# Shaping a Minibinder Along the Edge of a Target Strand

The starting design was an 87-residue minibinder, modelled with one strand lying alongside a strand of its target, a 6-pyruvoyl tetrahydropterin synthase family protein from Betaproteobacteria.

Target sequence: MFETSTAGSRRDASGFTIWKELRFEAACPFDDAGRYTGHSYLTRLYLHGSQLDVHAGWLRDFAEVKAIFKPIYQQLDHYALDCISDLSTYDNGSLAAWLVGQLNDTLPELRAVEVFESEQRGAAAYVQRSCDVHC

Starting design: MEEERFVQLDKEASLKIKSSDNSLKLEFYYKGNIVPNELKFSEPYKTDLIGHERIDNGKIYRLIFRLINEDGEKDYIQIDFDLELLQ

Every structure here, and the effect of every substitution, was computed rather than measured.

Let's begin at the seam. On the binder's seventh strand, Tyr76, Gln78, Asp80 and Asp82 made backbone hydrogen bonds with the target's Trp19, Thr17, Gly15 and Ala13. Between them, binder Ile77 and Ile79 covered a hydrophobic patch formed by target Phe16, Ile18 and Phe62, while binder Glu73 and Asp75 paired with target lysines. The binder's fourth strand and the following loop reached target Phe16, Trp58 and Asp61.

Each step started from the best design so far, and only improvements were carried forward.

## 1. Leu39→Glu

Leu39, on the binder's fourth strand, rested against target Phe16 and Trp58. For predicted binding, substituting glutamate was harmful. The new side chain only grazed those rings, probably because a charged group is a poor partner for a greasy surface.

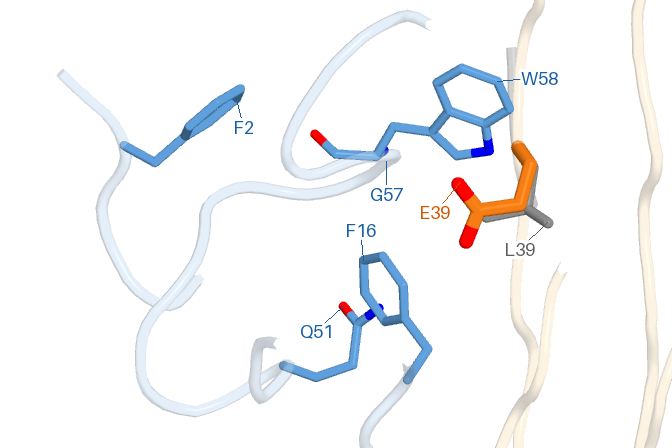
Leu39→Glu near target Phe16 and Trp58, with the old side chain gray, the new one orange and target residues blue. Each close-up shows one of several predicted models, with close polar atoms joined by dashes; only those that persist from model to model count as bonds in the text.

## 2. Asn37→Phe/Gln78→Trp

Binder Asn37 hydrogen-bonded to target Ser14 and touched Phe16, while binder Gln78 paired with target Thr17. With both made aromatic, predicted affinity decreased relative to the best design so far. The new rings reached target Gln51, Trp19 and Tyr46, but the binder shifted and its Ile79 left target Phe16. Extra bulk at either site may have disturbed the fit.

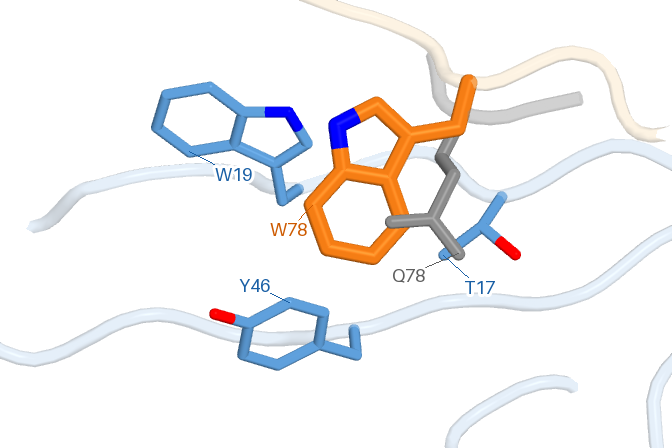
Gln78→Trp beside target Thr17, Trp19 and Tyr46.

## 3. Ile77→Tyr

Ile77, midway along the binder's pairing strand, lay against target Ile18 and Phe62. In the prediction, the tyrosine variant seemed to bind less strongly than the best design so far. Its ring traded target Phe62 for Phe16, which lost contact with binder Leu39. Tyrosine was perhaps the wrong shape for this space.

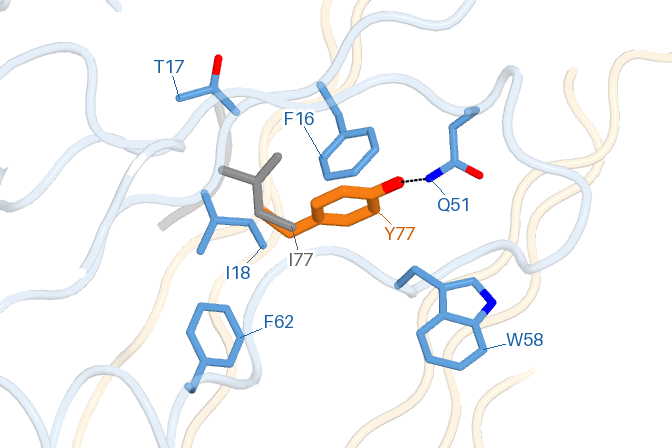
Ile77→Tyr among target Phe16, Ile18 and Phe62.

## 4. Phe41→Gln

Phe41, in the loop after the binder's fourth strand, leaned on target Trp58. With glutamine there, modelled engagement intensified greatly, and this became the best design so far.

Gln41 settled against target Asp61 and Phe62 and hydrogen-bonded to the Phe62 backbone. Its neighbours joined in: binder Ser42 gained a backbone hydrogen bond with target Asp61, and binder Glu43 met target Ala63. Backbone groups at the start of a helix often lack partners, so the amide plausibly satisfied one and anchored the whole loop.

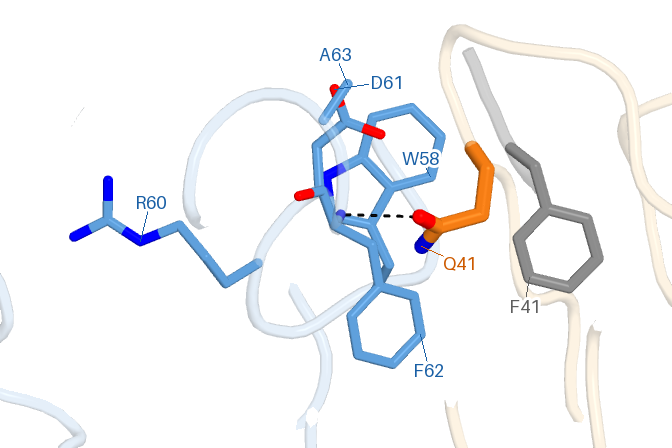
Phe41→Gln with target Trp58, Asp61, Phe62 and Ala63.

## 5. Glu38→Tyr/Ile77→Met

Binder Glu38 only skimmed target Leu52, Gly57 and Trp58, whereas binder Ile77 spanned target Ile18 and Phe62. Once both substitutions were in, predicted affinity was far lower. Tyr38 offered little contact, Met77 missed target Phe62, and the binder moved, releasing target Ala63 and Ala13. Losing isoleucine's compact shape may have mattered, though neither substitution was tested alone.

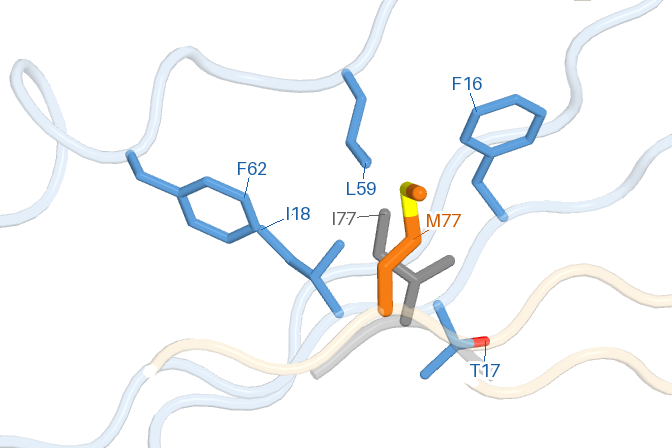
Ile77→Met near target Ile18 and Phe62.

## 6. Asn37→Val/Ile77→Val

Here valine replaced both Asn37, the partner of target Ser14 and Phe16, and Ile77, the partner of target Ile18 and Phe62. The pair was harmful to computed binding. Both valines preserved the packing partners, but the hydrogen bond to target Ser14 was gone. That loss, or looser filling by the smaller Val77, could have been responsible.

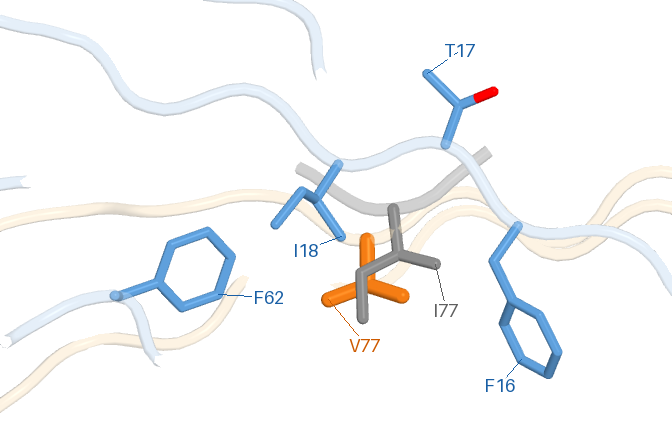
Ile77→Val beside target Ile18 and Phe62.

## 7. Gln41→Met

Binder Gln41 touched target Asp61 and bonded to the Phe62 backbone. Following substitution with methionine, predicted affinity fell far below that of the best design so far. Met41 found no lasting contact, and the binder shifted, with its Glu43, Leu67 and Leu86 losing their partners. Methionine has a similar reach, which suggested that glutamine's polar tip was what counted.

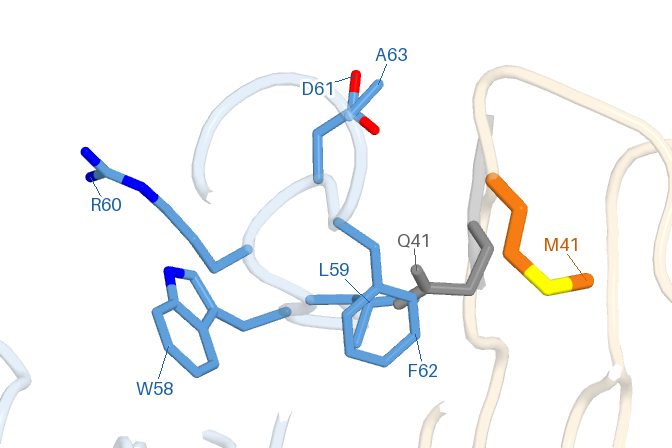
Gln41→Met with target Asp61, Phe62 and Ala63.

## 8. Lys40→Ile

Next door, binder Lys40 brushed the target loop at Ala56, Gly57 and Trp58. The isoleucine variant appeared, as modelled, to bind less strongly than the best design so far. Ile40 made no consistent contact, but with so little there to lose, the contacts did not really explain the result.

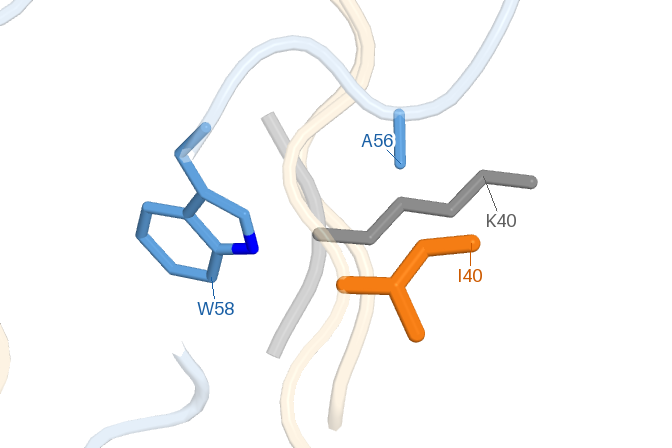
Lys40→Ile near target Ala56 and Trp58.

## 9. Asn33→Gly/Leu86→Tyr

At one end of the interface, binder Asn33 grazed target Ala7 and Gly8, and binder Leu86 rested on target Ala13. With glycine and tyrosine in their places, predicted engagement faded sharply. Neither new residue held the target. Binder Asn37 also lost its contacts, and binder Asp82 its backbone bond to target Ala13. This end seemed to fray, through either substitution or both.

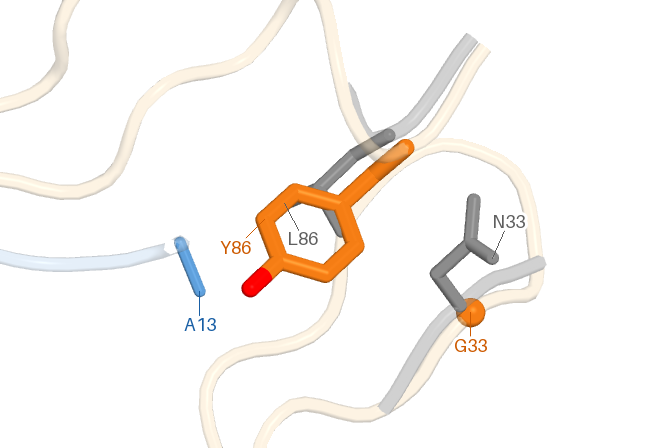
Asn33→Gly/Leu86→Tyr with target Ala13, the old binder overlaid on the new pose.

## 10. Lys74→Leu/Leu86→Ile

Binder Lys74 scarcely reached target Glu21, while binder Leu86 sat on target Ala13. With both substitutions in the sequence, expected affinity was lower. Yet the new residues kept those same contacts, and others appeared with target Gln51 and Leu59. The contacts left this decline unexplained.

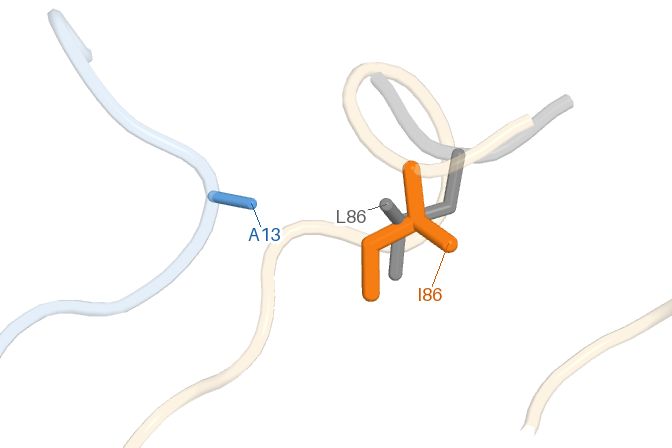
Leu86→Ile with target Ala13, the old binder overlaid on the new pose.

## 11. Asp80→Leu

Back on the seam, binder Asp80 paired its backbone with target Gly15. Leucine here was very harmful to predicted binding. That hydrogen bond disappeared, Leu80 met target Ala13, and the binder repositioned. A hydrophobic side chain finding its own packing partner may have pulled the strands out of alignment.

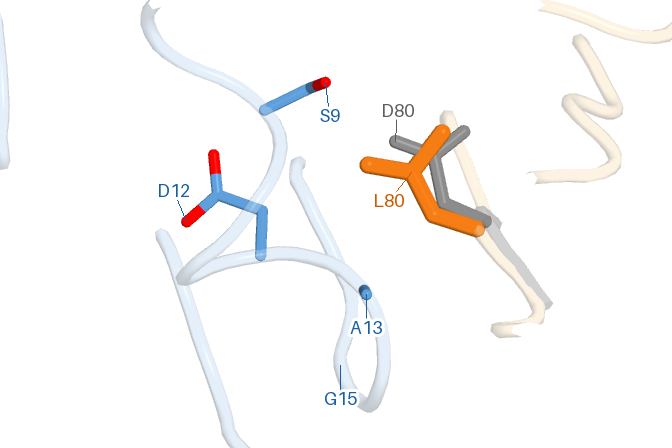
Asp80→Leu near target Ala13 and Gly15, the old binder overlaid on the new pose.

## 12. Gln41→Asp

We returned to binder Gln41, lying against target Asp61 and Phe62. With aspartate there, computed affinity decreased steeply from the best design so far. The binder could not be placed reliably, so we had no contacts to read. Aspartate may have been too short for the backbone bond, or repelled by target Asp61.

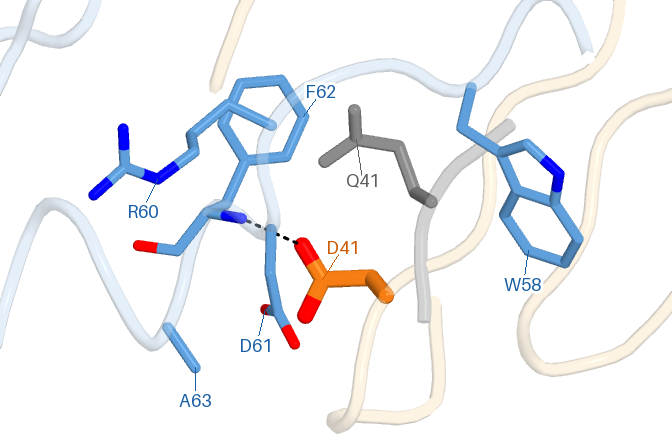
Gln41→Asp with target Arg60, Asp61 and Phe62.

## 13. Leu85→Glu

Leu85, in the binder's tail, nestled against target Arg10 and Ala13. The glutamate variant was predicted to bind less strongly than the best design so far. Glu85 formed no stable contact, even with the arginine, and the displaced binder lost its hold on target Ala13 and Ser14. Nonpolar packing apparently served this spot better than an opposite charge.

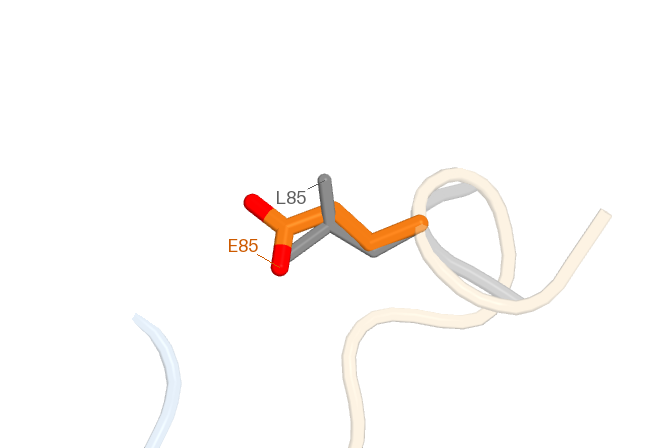
Leu85→Glu, the old binder overlaid on the new pose, with no target residue near enough to draw.

## 14. Glu38→Arg/Asp75→Thr

Binder Glu38 lightly touched the target loop around Trp58, and binder Asp75 formed a salt bridge with target Lys20 while contacting Phe62. The double variant's modelled engagement faded greatly.

Thr75 kept both partners, but with a hydrogen bond in place of the salt bridge, and Arg38 caught the backbone of target Val54. The binder shifted, gaining contacts at target Leu59 and Lys66 but losing others at Ser14 and Phe16. Either the missing charge pair or the arginine's new attachment could have been to blame.

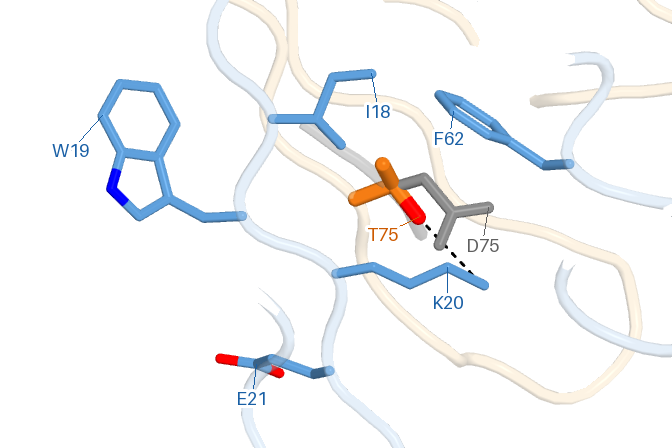
Asp75→Thr beside target Lys20 and Phe62.

## 15. Glu73→Met

Binder Glu73 made the other salt bridge, with Lys66 on a target helix. Once methionine was in place, predicted affinity was lower. Met73 had no persistent partner, suggesting that charge had kept this position at the interface.

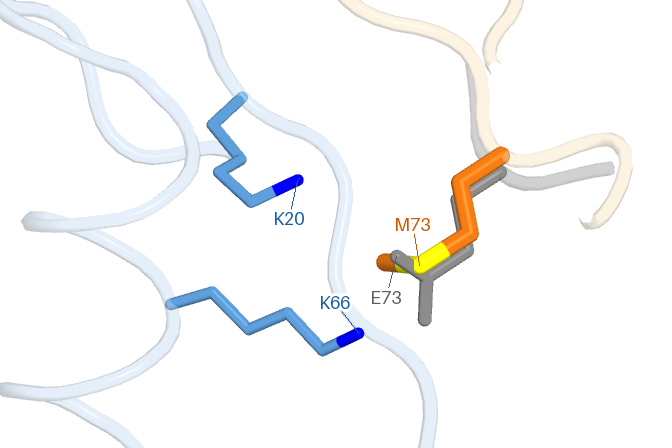
Glu73→Met with target Lys20 and Lys66.

## 16. Glu73→Ala/Gln78→Arg

This step changed Glu73, the partner of target Lys66, together with Gln78, which lay across from target Thr17. For expected binding, the combination was harmful. Arg78 kept the backbone pairing and added a hydrogen bond to that threonine, while Ala73 lost the lysine. The missing salt bridge was a plausible cause, as in the previous step, though arginine's own effect remained unknown.

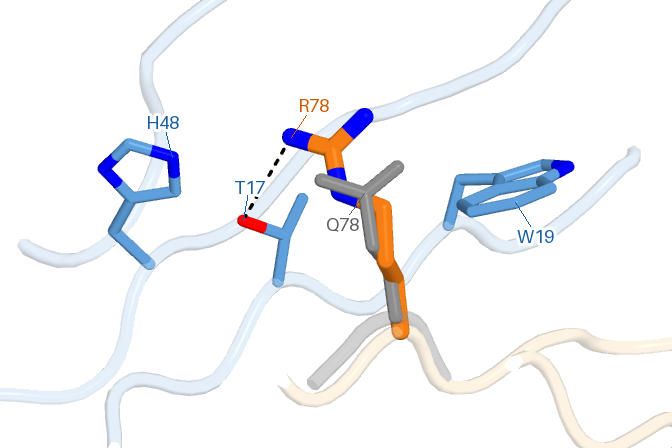
Gln78→Arg near target Thr17, Trp19 and His48.

## 17. Ile64→Phe

Ile64, on the binder's sixth strand, pressed against target Trp19. With phenylalanine, modelled affinity decreased relative to the best design so far. Phe64 met the same tryptophan, so the contacts gave no clear reason, although the larger ring may have fitted less comfortably.

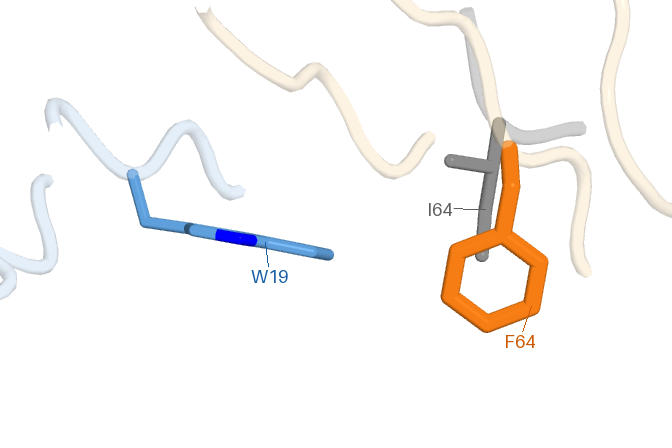
Ile64→Phe beside target Trp19.

## 18. Leu39→Ile/Asp82→Asn

By now binder Leu39 lay against target Phe16 and Leu52, and binder Asp82 still paired with target Ala13. In the prediction, this variant seemed to bind more strongly than the best design so far, and both substitutions were kept. The partners were unchanged, leaving the gain unexplained by contacts. Isoleucine's preference for strands may have helped, as might removing a charge near target Asp12, but we could not separate the two.

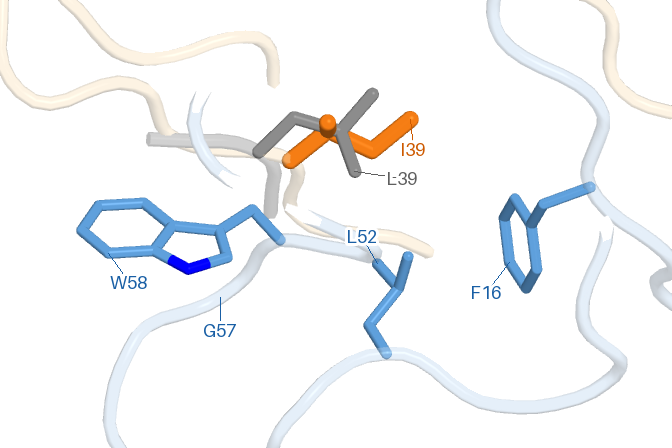
Leu39→Ile among target Phe16, Leu52 and Trp58.

## What this target wants from a binder

The best design overall carried Leu39→Ile/Phe41→Gln/Asp82→Asn. Its predicted binding was far better than the starting design's, and its interface was modelled with confidence.

Final design: MEEERFVQLDKEASLKIKSSDNSLKLEFYYKGNIVPNEIKQSEPYKTDLIGHERIDNGKIYRLIFRLINEDGEKDYIQIDFNLELLQ

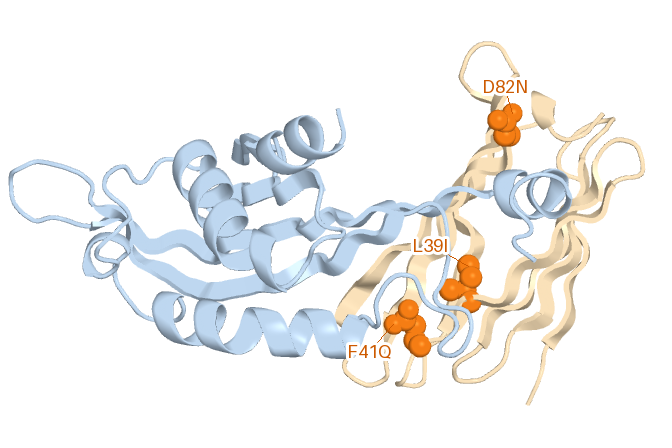
The final complex, with the target pale blue, the binder pale orange and side chains that differ from the start as orange spheres.

So what should we take away? The predictions favored a binder strand paired with the target from Ala13 to Trp19, through the backbone of binder positions 76, 78, 80 and 82. The clearest side-chain preference was glutamine at binder position 41, bonded to the backbone of target Phe62. Phenylalanine, methionine and aspartate all fared far worse there.

Around that frame, the predictions favored medium-sized aliphatic side chains: binder Ile77 on target Ile18 and Phe62, binder Ile39 or Leu39 on target Phe16, binder Ile64 on target Trp19, and binder Leu85 and Leu86 on target Ala13. They also favored an acid at binder position 73, facing target Lys66. Binder Asp75 and Asn37, facing target Lys20 and Ser14, looked worth keeping, though they were changed only in paired substitutions.

The things to avoid, by these predictions, were negative charge at binder positions 39 and 85, aromatic rings at 64 and 77, and leucine at 80. Extra contacts were no guarantee of progress, especially when they came at the cost of those already holding the binder in place.